# Antibody Fv substitutions at the interface with a YceI family protein

The target is a YceI family protein from Actinomycetes.

Target sequence: MATTMAVDGTWTIKFKTPGGERQADLVFKTDGETLTGTFDNAELHDGRTDGKELSFKAQLTAPFKVKIKASATVEGDAITGKAKAGIMTIAFAGARKTR

Starting Fv, numbered sequentially along each chain: VH: EVKLVESGGGLVKLGGSLKLSCAASGFTFSKSRMSWVRQTPEKRLELVAAINKDGSKTYYPDTVKGLFTISRDNAKNTLYLQMSRLKSEDTALYYCTREAKSFFGVYLIDYWGQGTSVTVSS VL: DIVLTQSTSSLSASLGDRVTITCRASQDIIGVLSWYQQRPDGTVKLLIYYADSLNSGVPSRFSGSGSGTDYSLTITNLEQEDIATYFCQQSLGNLPFTFGGGTKLEIK

Co-folded model of the target and the binder:
Amino acid sequence: MATTMAVDGTWTIKFKTPGGERQADLVFKTDGETLTGTFDNAELHDGRTDGKELSFKAQLTAPFKVKIKASATVEGDAITGKAKAGIMTIAFAGARKTR
Amino acid sequence: EVKLVESGGGLVKLGGSLKLSCAASGFTFSKSRMSWVRQTPEKRLELVAAINKDGSKTYYPDTVKGLFTISRDNAKNTLYLQMSRLKSEDTALYYCTREAKSFFGVYLIDYWGQGTSVTVSS
Amino acid sequence: DIVLTQSTSSLSASLGDRVTITCRASQDIIGVLSWYQQRPDGTVKLLIYYADSLNSGVPSRFSGSGSGTDYSLTITNLEQEDIATYFCQQSLGNLPFTFGGGTKLEIK
């Protein structure tokens, strides 16, 4: 029925942090409702998606360990979401990385 | 093992000069932002200088701007603080500190040296 | 500059106790707060960053909490080695870092 999950691929996101604007890549791969991939260089954990909404966790380890919990919405080639790192919540937005 | 070892402290006359050194080891010194933090006799901690990884940008609070100069020699893994026209309020324990840039773009102090004591006498 | 206030400058407690040290910021610092331990010999170590994240090698009896302007460091099962002065520090403005006035913890 669905041919290709809308979230699969590489996405470039931007977000404002206390230290300024940052950019990172999200890589997604889906298997049913399970979402895997990477956030920056960190492997995703507990990833889920319905093809439009998605959620995942990641642990950044360098130079400081930080647990990330994120949720996002994909609409076409656009992605918007938010990530919680400890008590910080940071909004992000981005687009599918072109070939 | 990250190590920061300060030296060059001592007793100095009012209006005098002193140069502090910090020998760094156990990490890639040339990739780290570095700072000097002092602790006054009242035990207050104050940032007095910071320098980026290649030495091209420095920061000083107004209290020491034009009086203190932070510098680094990345070939020798050494951080310096040149202090001039010293005042009684510059009496403190001076710490060398390493900073790391977090994922969120802020710098955090993650290692401190043991400190070198500076006493300014009248 | 962002002012950090540690309202308690000195605190006494018994071995095995739970203690909480507070830090209040003059403005919302959105959790960009660290806690440092300064031992009597002058050595300083990072305990907590981002308000509640435990630095590598720090015992789990240390924890941090808070948000907005109000933050705290909690030590459970107090041990003799926890005799120290504890400082909060904010990095929201990046430079300058500012520090709280410190809380000296004594065991008795």

All structures and binding effects described here are computed, not measured.

## Around the target's F64 loop

The first step makes heavy-chain S102N in CDR-H3, after which the binder is predicted to grip the target more loosely than its parent, the best design so far. Serine rests against target F64, whereas asparagine only grazes P63 and F64. The larger amide may fit poorly beside this nonpolar loop, and serine stays.

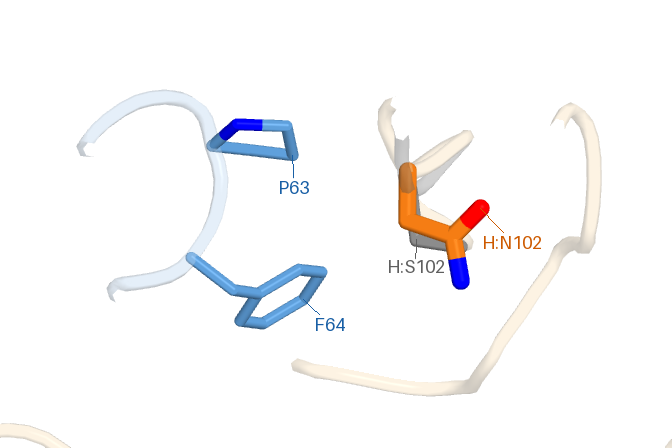
Heavy-chain S102N near target P63 and F64, with the old side chain gray, the new one orange and target residues blue. Each close-up shows one of several predicted models, with close polar atoms joined by dashes; the text goes by what most predictions agree on, which may be fewer bonds.

The light-chain Y49V variant, altered in the framework, is a better predicted binder than the parent. Tyrosine contacts target F64 and K65 and hydrogen-bonds to the K65 backbone. Valine keeps only F64, but light-chain L46 now meets that ring too. Closer aliphatic packing plausibly outweighs the lost bond, and Y49V is carried forward.

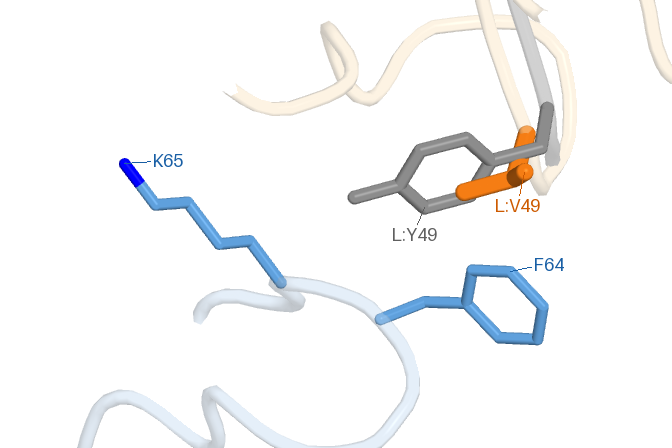
Light-chain Y49V beside target F64 and K65.

## CDR-H3 and the target's T17–R22 segment

The sequence containing heavy-chain G105L+L108I binds more tightly in the prediction. Glycine scarcely reaches the target, while leucine lies against its G19, G20 and R22, and heavy-chain F103 also gains packing on R22. Position 108 contacts target F64 either way. Covering the glycine-rich turn is the likelier benefit, although the substitutions are not tested separately. Both enter the parent.

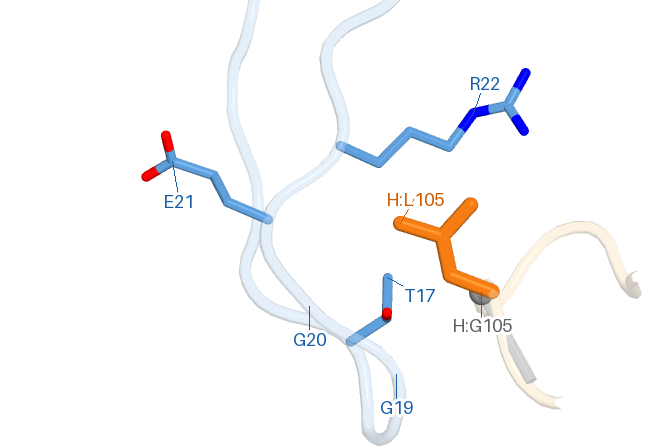
Heavy-chain G105L alongside target T17 and G19 to R22.

Predicted binding by the heavy-chain F104Q+L105I+V106L+D110M variant trails far behind the parent's. No reliable complex emerges, so new contacts cannot be read. In the parent, heavy-chain F104 packs against target T17, V66, A85, M88 and I90 and makes backbone hydrogen bonds to T17 and G19. Polar glutamine would suit that largely hydrophobic patch poorly, but the other substitutions may share the blame. None is kept.

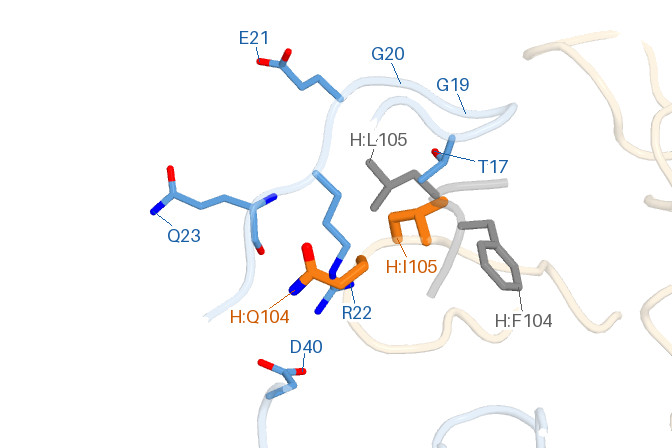
Heavy-chain F104Q+L105I laid onto the parent's pose, near target T17, G19 to Q23 and D40.

With heavy-chain S102R+V106L+D110Y and light-chain N55F, the binder is expected to bind far less tightly. Again the model finds no dependable arrangement. The parent's heavy-chain S102 and D110 and light-chain N55 all lie near target F64, while heavy-chain V106 meets target P18. Every replacement is larger, so crowding is a possible cause. The parent stands.

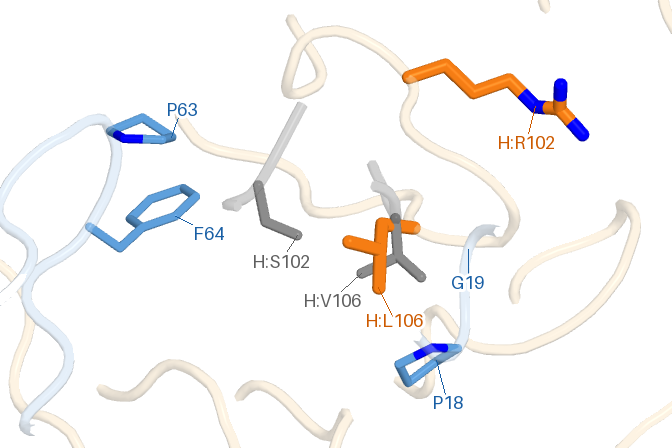
Heavy-chain S102R+V106L laid onto the parent's pose, near target P18, G19, P63 and F64.

## CDR-L1 and the flanks of CDR-H3

Carrying light-chain I29V, the binder forms a predicted interaction that roughly matches the parent's. Neither residue touches the target consistently, so shortening this CDR-L1 side chain probably matters little, although heavy-chain F103 picks up target D40. The substitution is not adopted.

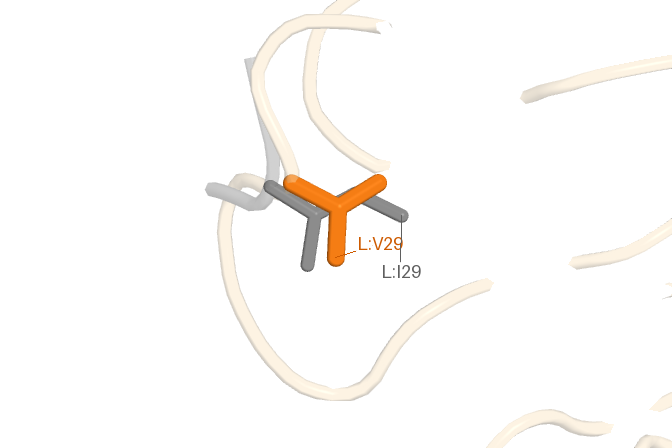
Light-chain I29V, with no target residue close enough to be drawn.

Once heavy-chain A100D+F104Y+L105R and light-chain N55Q are introduced, the modelled grip is far looser than the parent's. With no trustworthy structure, only the old contacts offer clues. Aspartate puts a charge where alanine meets target P63 and F64, tyrosine adds a hydroxyl to the hydrophobic patch, and arginine replaces a leucine lying against target R22. Any of these could be costly, and the set is discarded.

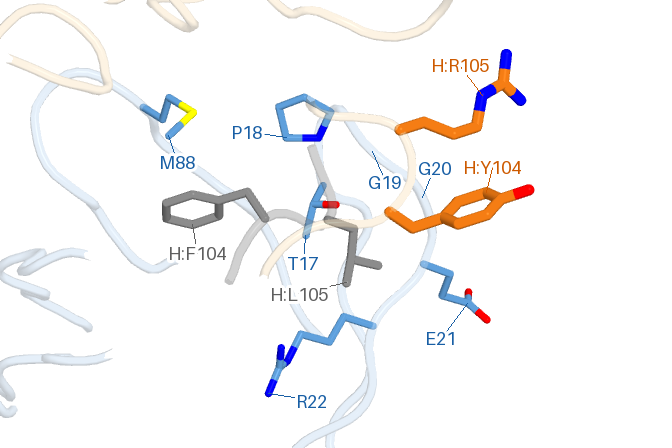
Heavy-chain F104Y+L105R laid onto the parent's pose, near target T17 to R22 and M88.

## The residues surrounding target F64

The light-chain V49I+N55D variant is a worse predicted binder than the parent. Position 49 still packs against target F64, and position 55 still only brushes it, so the contacts do not explain the decline. Extra bulk or a charge near the ring might be responsible. Neither substitution is retained.

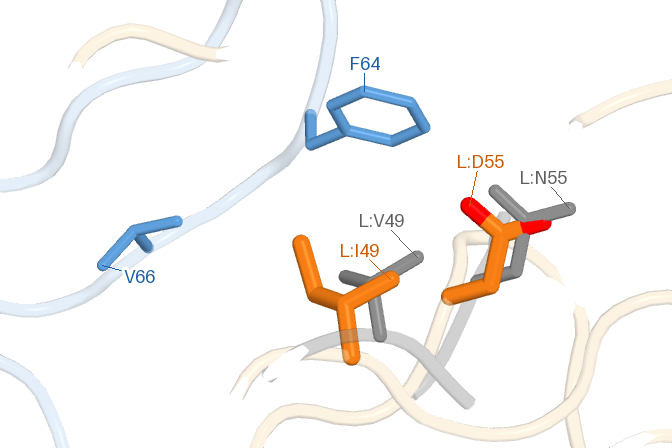
Light-chain V49I+N55D near target F64 and V66.

The sequence containing heavy-chain A100G is computed to bind more loosely. Alanine sits against target P63 and F64, which glycine hardly reaches, and light-chain I30 loses target P18. The methyl group seems to fill a small nonpolar space, and may also steady CDR-H3. Alanine remains.

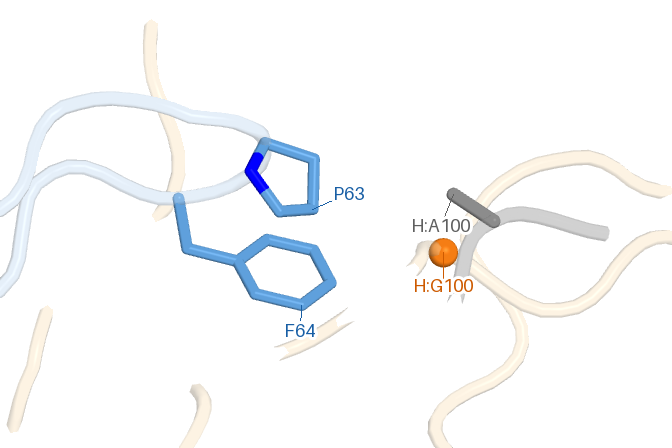
Heavy-chain A100G beside target P63 and F64.

## Between target P18 and M88

Predicted binding by the light-chain V32L variant surpasses that of the parent. Valine contacts target P18, while the longer leucine spans P18 and M88. Heavy-chain F103 gains target V66 and I68, and heavy-chain F104 gains P18. Some packing is lost, including heavy-chain S102 on target F64 and light-chain Y50 on M88, but bridging two nonpolar residues apparently compensates. V32L is carried forward.

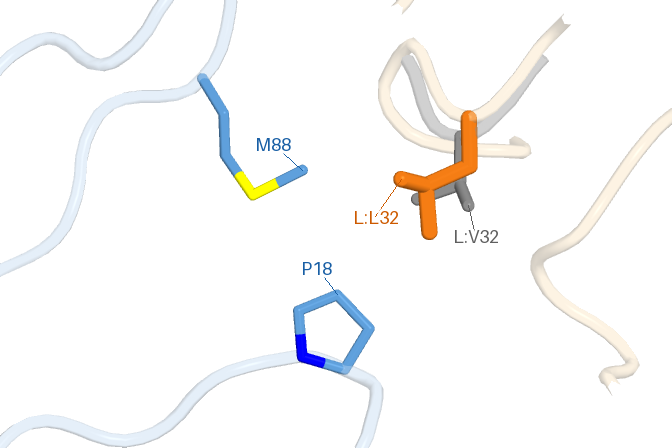
Light-chain V32L with target P18 and M88.

With heavy-chain F104L+I108L and light-chain V49Y+D52E, the binder is expected to bind much less tightly. The leucine at 104 leaves target P18, A85, M88 and I90 for F15, and its backbone bonds to target D40 instead of T17 and G19. Light-chain E52 gains packing and a backbone hydrogen bond at target I87, and the restored tyrosine bonds to the K65 backbone again. The displaced CDR-H3 tip probably outweighs these gains, and the parent is unchanged.

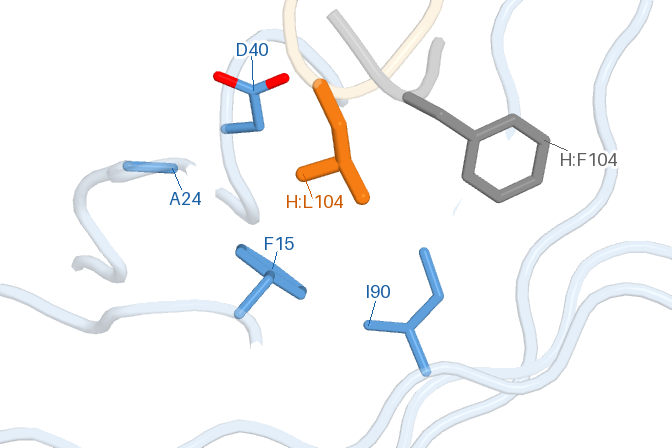
Heavy-chain F104L, with the parent laid onto the new pose, near target F15, A24, D40 and I90.

Carrying heavy-chain K101M+S102G+D110Q and light-chain G31F, the binder forms a stronger predicted interaction than the parent does. Light-chain G31 barely reaches target I87, whereas phenylalanine covers P18, I87 and M88. Heavy-chain positions 101 and 102 remain marginal, and 110 keeps target F64. Elsewhere, target I90 passes from heavy-chain F104 to F103, and heavy-chain V106 loses target P18. The new ring on a hydrophobic surface is the most visible explanation, though its contribution is not isolated. All four substitutions join the parent.

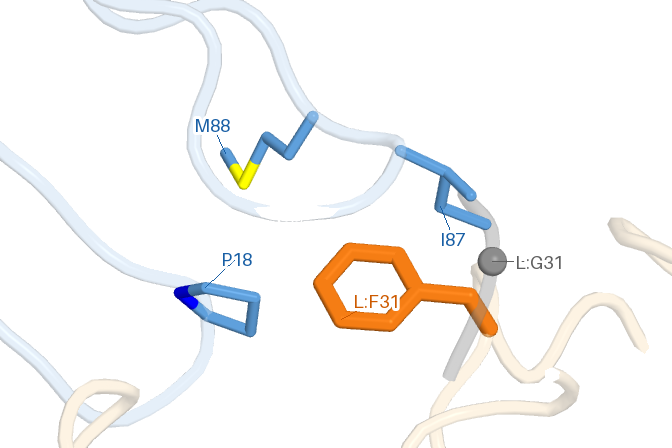
Light-chain G31F with target P18, I87 and M88.

## The tip of CDR-H3

Once heavy-chain F104L+L105F and light-chain L32F+S53I are made, the binder is predicted to hold the target far more loosely. Leucine at 104 keeps target T17 and M88 and gains I90, but loses P18, V66, A85 and the backbone bond to G19. Phenylalanine at 105 retains only target R22. Light-chain position 32 still meets target P18, while 53 trades its bond to the K65 backbone for packing on V66 and A85. Heavy-chain F103 also loses packing on target F15 and R22, suggesting a poorly seated tip. Nothing is kept.

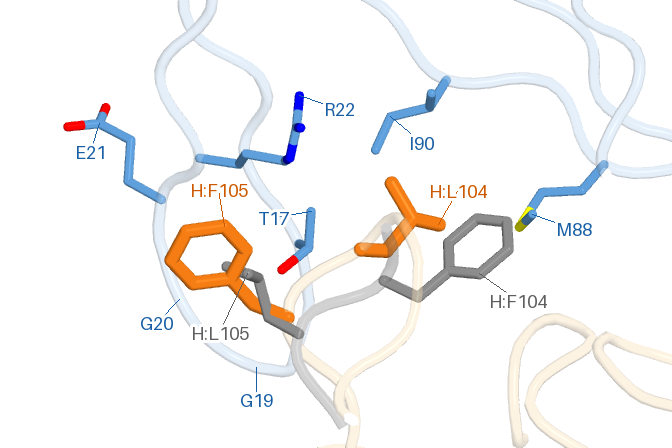
Heavy-chain F104L+L105F near target T17, G19 to R22, M88 and I90.

The variant with heavy-chain F104L+L105I+I108L and light-chain S53N is a far worse predicted binder than the parent. Its placement is too uncertain to assign contacts. Like the other variants lacking heavy-chain F104, it also alters further positions, so the ring's importance remains an inference. The parent is retained.

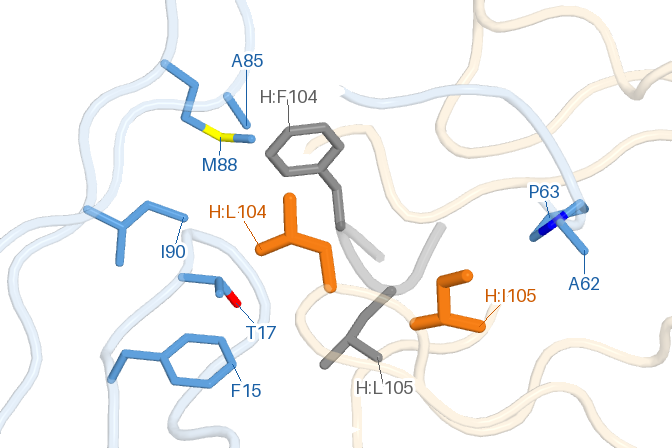
Heavy-chain F104L+L105I with target F15, T17, A62, P63, A85, M88 and I90.

The sequence containing heavy-chain V106N binds more loosely in the model. Valine by now only skims target G19, asparagine makes no stable contact, and heavy-chain F103 loses target I90. Direct contacts explain little here, and valine may instead support the loop's shape. It stays.

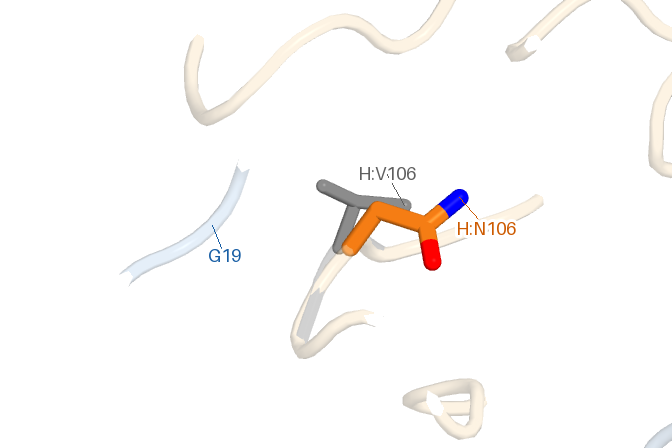
Heavy-chain V106N near target G19.

Computed binding by the heavy-chain L105N variant trails that of the parent. Asparagine keeps target G19 and hydrogen-bonds to the backbone of G20 and E21, but gives up leucine's packing on G20 and R22. Polar groups must shed water to form such bonds, which may leave them worth less than the lost packing. Leucine is kept.

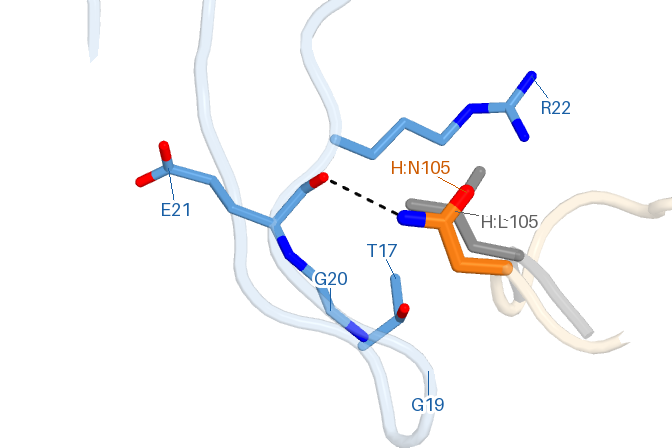
Heavy-chain L105N alongside target T17 and G19 to R22.

## The CDR-L2 edge

With light-chain S56Y, the binder is expected to bind about as tightly as the parent. Serine merely grazes target K65, while tyrosine packs against T61 and K65 and bonds to the T61 backbone. Heavy-chain F103, however, loses target V66, perhaps offsetting the peripheral gain. S56Y is not adopted.

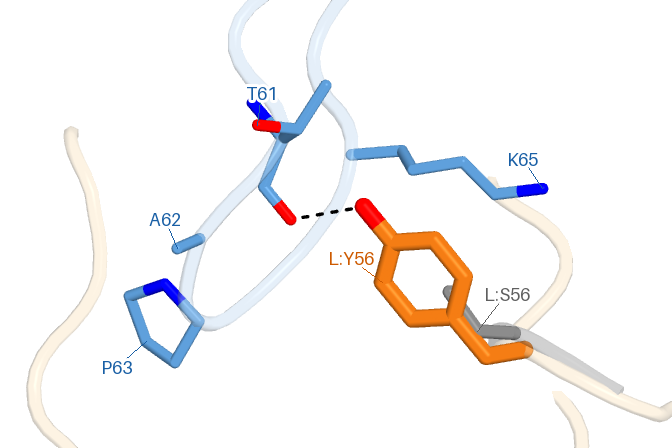
Light-chain S56Y near target T61, A62, P63 and K65.

## What the target favors

The best design combines heavy-chain K101M+S102G+G105L+L108I+D110Q with light-chain G31F+V32L+Y49V. It is predicted to bind far better than the starting Fv, with a confidently modelled interface.

Final sequence: VH: EVKLVESGGGLVKLGGSLKLSCAASGFTFSKSRMSWVRQTPEKRLELVAAINKDGSKTYYPDTVKGLFTISRDNAKNTLYLQMSRLKSEDTALYYCTREAMGFFLVYIIQYWGQGTSVTVSS VL: DIVLTQSTSSLSASLGDRVTITCRASQDIIFLLSWYQQRPDGTVKLLIVYADSLNSGVPSRFSGSGSGTDYSLTITNLEQEDIATYFCQQSLGNLPFTFGGGTKLEIK

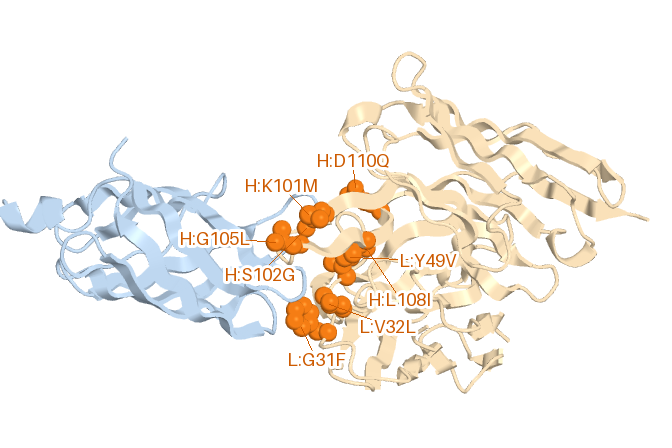
The final complex, with the target pale blue, the binder pale orange and side chains that differ from the start as orange spheres.

The predictions favor an interface centred on two heavy-chain phenylalanines. F103, never varied here, packs among target F15, R22, F39, L60, V66, I68, A85 and I90. F104 covers target P18, V66, A85 and M88 while its backbone bonds to T17 and G19. Beside them, the target's G19–R22 stretch favors leucine at heavy-chain 105, with valine preferred to asparagine at 106.

Nonpolar side chains are favored on both flanks. Light-chain I30, F31 and L32 together cover target P18, I87 and M88. Target F64 suits compact neighbours, notably heavy-chain A100 and light-chain V49, with a small residue at heavy-chain 102.

The predictions discourage asparagine at heavy-chain 102, 105 or 106, removal of the A100 methyl group and, on the evidence of combined substitutions only, any replacement of F104. They also caution against giving up hydrophobic packing for an extra hydrogen bond.